# Fitting a nanobody to a mixed surface on TLR5

This site on human Toll-like receptor 5 (TLR5) posed a problem of mixed chemistry. Acidic side chains lay beside an exposed leucine, while tryptophans, an arginine and stretches of loop backbone shared the same surface. A nanobody had to cover the nonpolar parts while finding partners for the polar groups it screened from water.

Target sequence: YKYDAYLCFSSKDFTWVQNALLKHLDTQYSDQNRFNLCFEERDFVPGENRIANIQDAIWNSRKIVCLVSRHFLRDGWCLEAFSYAQGRCLSDLNSALIMVVVGSLSQYQLMKHQSIRGFVQKQQYLRWPEDLQDVGWFLHKLSQQI

Starting nanobody: EVQLVESGGGLVQPGGSLRLSCAASGFTFSDYAMGWFRQAPGQEREFVALISWRGGSTDYSDSAKGRFTISRDNAKNTVYLQMNSLKPEDTGVYFCAAVEYIYDSSGTYDYWGQGTQVTVSS

Predicted complex (target, then binder):
């Protein structure tokens, strides 16, 4: 695989993604970080079809991390990427798809979205912590799943 | 339009108390974590306190721990800072801020108030 993980997220969440995840996980942000990550704002080919870029990122990445926020759920491209990644995971016998819930989303709010409903029903997701003291532990846990 | 309006600042003697309020409008208040920051003249803005969107988690700077209490009332779209045992070092402009997802205390916040002056002087 070209990438350890593709990060799928709404562009409205980019500042949070950069500061919370990329600065701690991505090798291009620090040589002490562990993973060669892919994300749209840096790694997509300008001028190419957005769907083709998404499909290439999913195909070329060992893991797919979907950062599910209220903005993610309102973005048709993000939901399509989630569905496409699920199709790949079925062929790979598991857990290439990692779901992370971000923000004040209840299980009821998540269950409204068919694309993610299976993951939500099985509680197959990580939740970004409400308590700052748990952020380090969360990053360790996410790193174990990648 | 998003607005954060601080009130309750003023002049107080050392050892005194103040309660700051921040009234929020223009967004879904219960979806946001709320923070208080302060800035003394000639200094960078510093973190004071943070409260999660449900109010179940709080964090404080070392200088605020044990003296200040952050709280929120989601029915009134208001966050509070109770400041006790005030010291001259607490003098500054206090700002309210809102963010959807917290990742550290000094991170980027989405919305900021105009600030309210707190002066602790004999």
């Amino acid at each position: 695989y070209k990438y350890d993980a593709y990060l799928c997220f709404s562009s409205k969440d980019f500042t949070w993604v950069q500061n919370a995840l990329l600065k701690h996980l991505d090798t291009q942000y620090s040589d002490q970080n562990r993973f060669n990550l892919c994300f749209e704002e840096r790694d997509f080919v300008p001028g190419e079809n957005r769907i083709a870029n998404i499909q290439d990122a999913i195909w070329n990445s060992r893991k797919i991390v979907c950062l599910v926020s209220r903005h993610f759920l309102r973005d048709g491209w993000c939901l399509e990427a989630f569905s496409y990644a699920q199709g790949r995971c079925l062929s790979d016998l598991n857990s290439a798809l990692i779901m992370v819930v971000v923000g004040s989303l209840s299980q009821y709010q998540l269950m409204k979205h068919q694309s993610i409903r299976g993951f939500v029903q099985k509680q197959q997701y990580l939740r970004w912590p409400e308590d700052l003291q748990d952020v380090g532990w969360f990053l360790h846990k996410l790193s174990q799943q990648i | 339009e998003v607005q954060l309006v601080e009130s309750g600042g003023g002049l107080v003697q050392p050892g005194g108390s103040l309660r700051l309020s921040c009234a929020a409008s223009g967004f879904t208040f219960s979806d946001y974590a709320m923070g208080w920051f302060r800035q003394a003249p000639g200094q960078e803005r510093e973190f004071v306190a943070l409260i999660s969107w449900r109010g179940g988690s709080t964090d404080y700077s070392d200088s605020a721990k044990g003296r200040f209490t952050i709280s929120r009332d989601n029915a009134k779209n208001t966050v509070y800072l109770q400041m006790n045992s005030l010291k001259p070092e607490d003098t500054g402009v206090y700002f309210c801020a809102a963010v959807e997802y917290i990742y550290d205390s000094s991170g980027t916040y989405d919305y900021w108030g105009q600030g309210t002056q707190v002066t602790v002087s004999s």

All structures and outcomes came from comparing computer predictions of the interface, and none was measured. Numbering runs sequentially along each chain rather than by an antibody scheme. Each variant was built on the current lead, the best design up to that point, and every change was in the nanobody.

## CDR2 and the aromatic side chains

The first variant was S52F/Y103Q. In CDR2, S52 had hydrogen-bonded to target E130, while Y103 in CDR3 had rested against target W16, N19 and A20. By the model, this variant was probably less likely to bind. F52 touched target E130 and L132 without the hydrogen bond, and Q103 traded target W16 for W128. Neighbouring CDR2 contacts also vanished, suggesting that the bulky ring disturbed the loop, though either change could have been responsible.

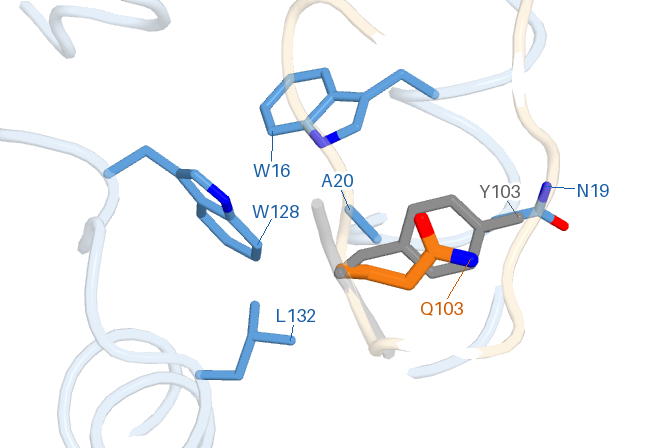
Y103Q is shown with the old side chain in gray, the new one in orange, and target W16, N19, A20, W128 and L132 in blue. These views use one predicted model apiece and draw its polar contacts as dashes; a bond that most other predictions lack is treated as absent in the text.

S52T/R54S altered two partners of target E130, the hydrogen-bonding serine and a salt-bridging arginine. The pair was expected to enhance affinity and became the current lead. T52 kept its bond, and S54 engaged target E130 through both backbone and side chain. Short polar groups may have suited this carboxylate better than a long, flexible arginine.

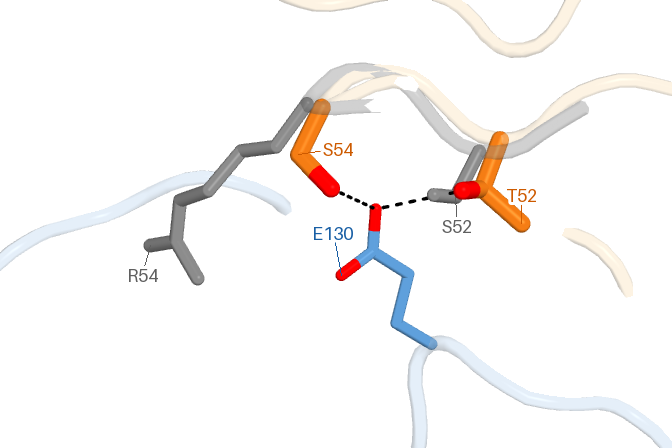
S52T/R54S is shown beside target E130.

In T52S/Y103F, the threonine had bonded to target E130, and the tyrosine had lain against target N19 and A20. A slight reduction in affinity was predicted. S52 preserved the bond and F103 added target W16, but nanobody W53 lost touch with target G103. These small shifts offered no clear explanation.

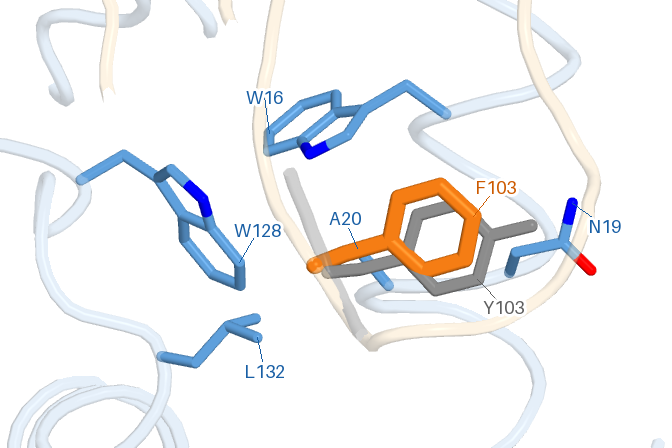
Y103F is shown among target W16, N19, A20, W128 and L132.

T52S/W53R combined the same change beside target E130 with replacement of a tryptophan that had covered target G103, S104 and E130. The model rated binding slightly less likely. R53 formed a salt bridge to target E130 and a hydrogen bond to the target G103 backbone, which perhaps did not make up for losing the broad ring.

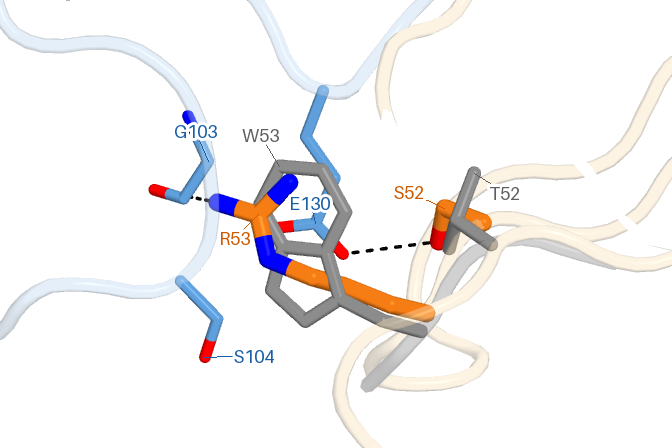
T52S/W53R is shown with target G103, S104 and E130.

## CDR3 beside target L132

T52S/S105L again changed the threonine bonded to target E130, along with a serine that had only grazed target L132. It was expected to enhance affinity slightly, so the current lead now carried R54S/S105L, with serine restored at 52. L105 settled against target L132. Since T52S had also appeared in two slightly poorer variants, this nonpolar contact was the likelier source of the gain.

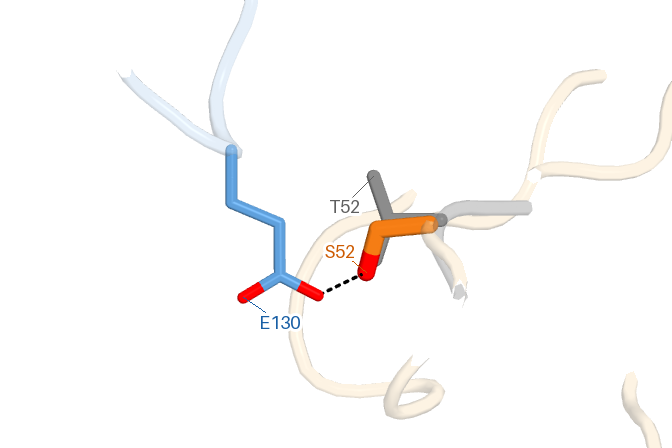
T52S is shown next to target E130.

L105S/Y109F replaced the leucine lying against target L132 and a tyrosine with no lasting target contact. Predicted affinity slipped slightly. S105 scarcely reached target L132 and F109 remained unengaged, consistent with a small benefit from the leucine.

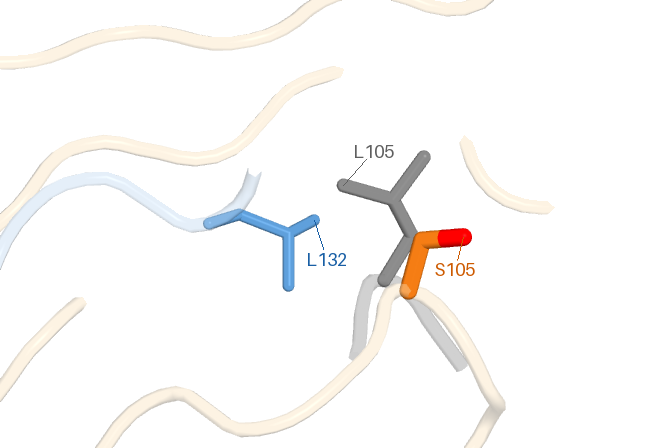
L105S is shown next to target L132.

L105S/T108Q removed the same leucine, together with a threonine that had brushed target T15. By the model, binding was about as likely as before, and the current lead stayed. S105 made little contact with target L132, while Q108 skimmed target T15 and N19. Either the glutamine offset a small loss, or the leucine mattered little.

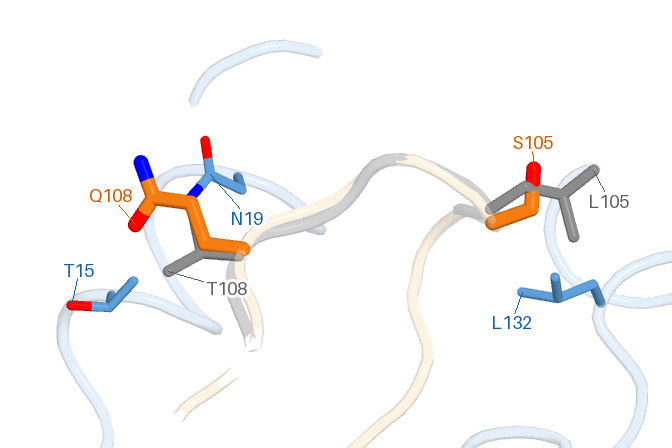
L105S/T108Q is shown with target T15, N19 and L132.

I102R/L105S changed two residues that had leaned on target L132, with I102 also bonding through its backbone to target W128. This variant was expected to reduce affinity. R102 kept both contacts, but S105 barely met the target, and nanobody E100 lost its salt bridge to target R70. Given the milder earlier results with L105S, a charge beside the target leucine was a plausible cause.

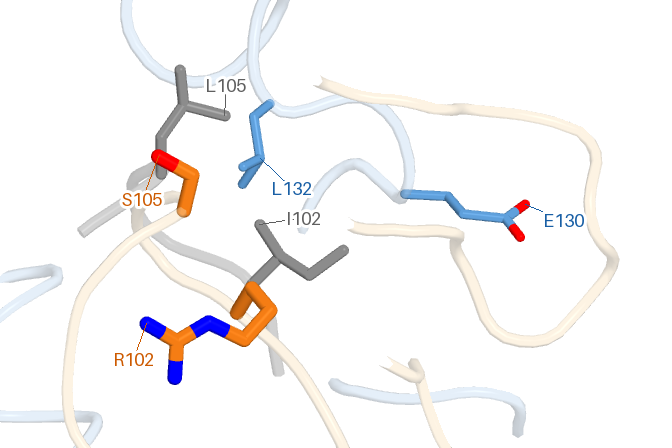
I102R/L105S is shown with target E130 and L132.

## CDR1 and CDR2 along the acidic loop

In A33Y/D59L, the CDR1 alanine had made no stable contact, and the CDR2 aspartate had sat near the like charge of target D131. The model found this variant more likely to bind, and it became the current lead. Y33 lay against target E130 and bonded to its backbone, L59 met target L132 and Q133, and nanobody Y101 gained contact with target D13 and S69. Filling a gap and relieving repulsion may both have helped.

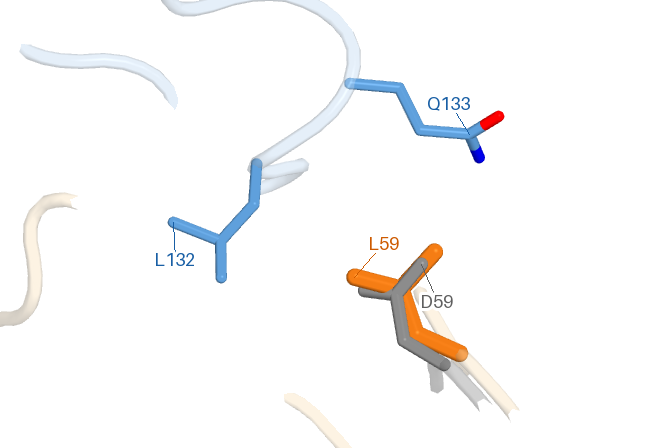
D59L is shown beside target L132 and Q133.

Y33R/L59D/L105S replaced the tyrosine on target E130, the leucine on target L132 and Q133, and a leucine that by now only skimmed target L132. A large drop in affinity was expected. R33 bonded to the backbone of target P129 and E130, but D59 and S105 hardly touched the target, and nanobody S54 lost its backbone bond. Returning an acid to this acidic region probably contributed, though its effect was not isolated.

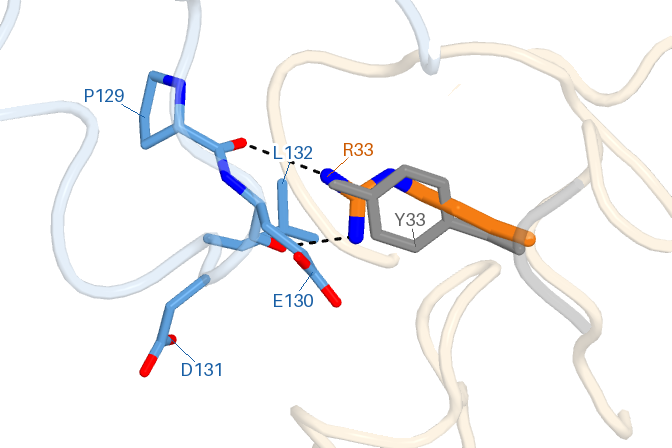
Y33R is shown with target P129, E130, D131 and L132.

S52R/W53Y/S57R/Y101V spanned two loops. S52 and S57 had bonded to target E130 and D131 respectively, W53 had covered target G103, S104 and E130, and Y101 had nestled among target D13, W16, S69, V102 and G103. Binding became far less likely, by the model. Both arginines formed salt bridges with target D131, and Y53 bonded to the target backbone. However, V101 reached only target W16, V102 and W128, and nanobody E100 lost target R70. The new charge pairs apparently could not compensate for such losses.

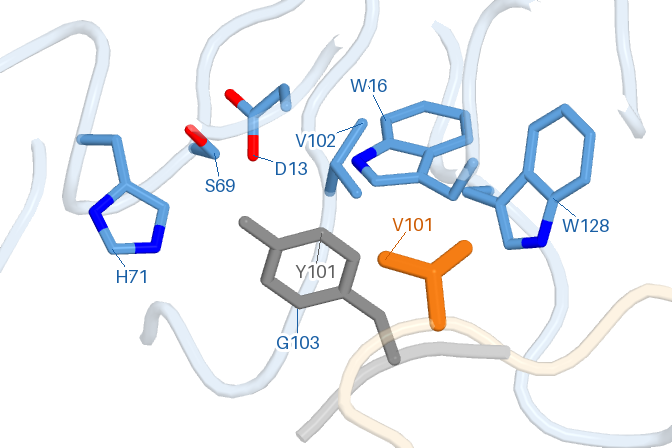
Y101V is shown among target D13, W16, S69, H71, V102, G103 and W128.

## CDR3 and the surrounding positions

I102L/L105A/S106E/G107Q/T108E rewrote much of CDR3. I102 had contacted target W128 and L132, L105 had grazed target L132, and the others had no persistent partner. The combination was expected to enhance affinity and was carried forward. L102 added a backbone hydrogen bond to target W16, while nanobody Y101 left target D13 for H71 and the backbone of R70. The loop may have seated itself better, but no single change could be credited.

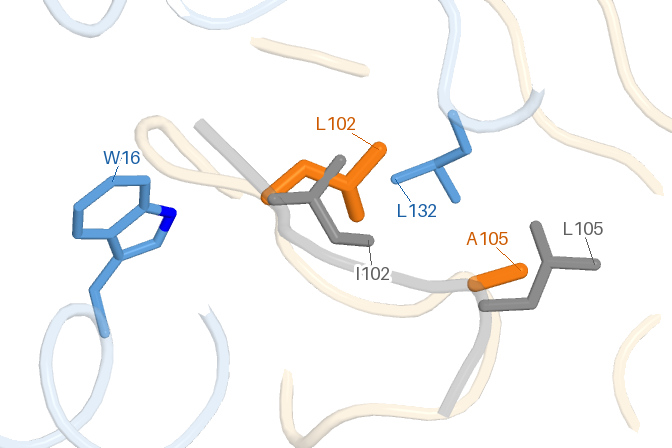
I102L/L105A is shown with target W16 and L132.

In L50G/Y103W, the leucine had lightly touched target L132, and the tyrosine had covered target W16, N19 and A20. The prediction was for reduced affinity. G50 made no stable contact and W103 extended to target T15, while nanobody E100 and Y101 both lost their bonds to target R70. The larger ring may have displaced CDR3, or glycine may have removed support beside it.

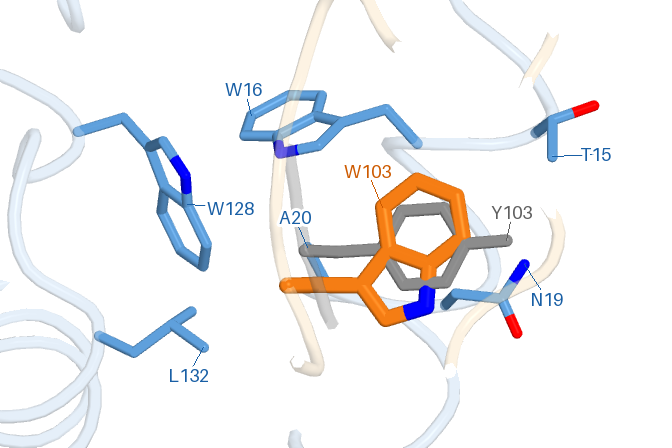
Y103W is shown among target T15, W16, N19, A20, W128 and L132.

Y33H changed only the tyrosine that had lain on target E130 and bonded to its backbone. Affinity was expected to stay about the same, and the current lead was kept. H33 scarcely reached target E130, so the tyrosine's contacts seemed dispensable here. This hinted that D59L had mattered more in the earlier pair.

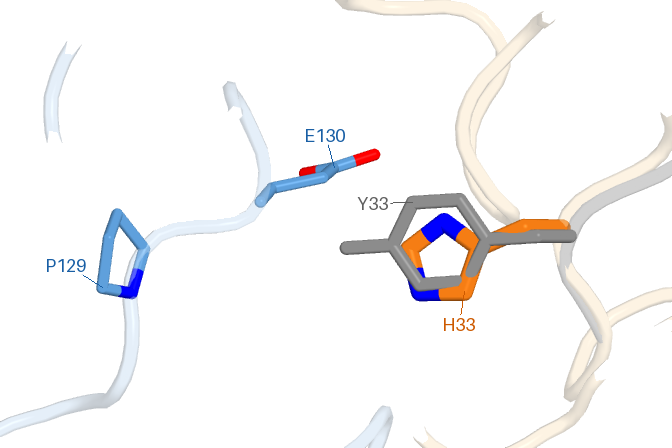
Y33H is shown beside target P129 and E130.

## The whole interface

The best design was the variant with the rewritten CDR3, which differed from the start by A33Y/R54S/D59L/I102L/S105A/S106E/G107Q/T108E. By the model, it was far more likely to bind than the starting nanobody, and its interface was predicted with confidence.

Final sequence: EVQLVESGGGLVQPGGSLRLSCAASGFTFSDYYMGWFRQAPGQEREFVALISWSGGSTLYSDSAKGRFTISRDNAKNTVYLQMNSLKPEDTGVYFCAAVEYLYDAEQEYDYWGQGTQVTVSS

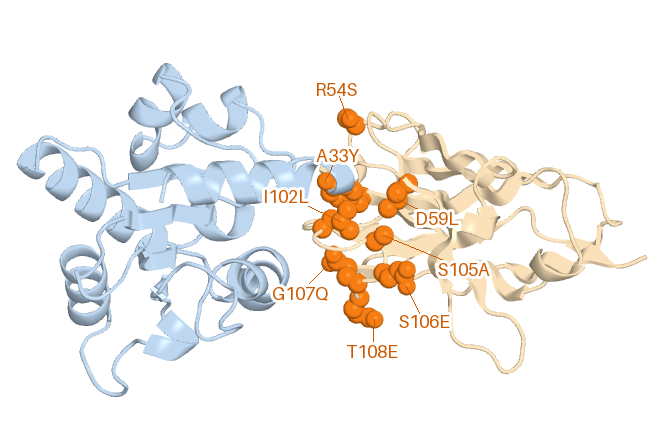
The final complex is shown with TLR5 in pale blue, the nanobody in pale orange, and side chains that differ from the start as orange spheres.

Around target E130, the predictions favored small hydroxyl side chains at nanobody positions 52 and 54, with tryptophan between them. They favored leucine over aspartate at 59 and accepted either tyrosine or histidine at 33. In CDR3, the preferred arrangement had Y101 reaching between target W16, H71 and V102, a leucine at 102 against target L132 with its backbone bonded to both target tryptophans, and Y103 over target W16, N19 and A20. Nanobody D31 and E100 supplied acidic partners for target R70.

The predictions disfavored variants with bulk at 52, a small side chain at 101 or arginine at 102, as well as those that broke the salt bridge between nanobody E100 and target R70. Most changes came in groups, so these preferences remain inferences. Although the site carried several acids, no variant that introduced an arginine improved predicted binding, even when new salt bridges formed.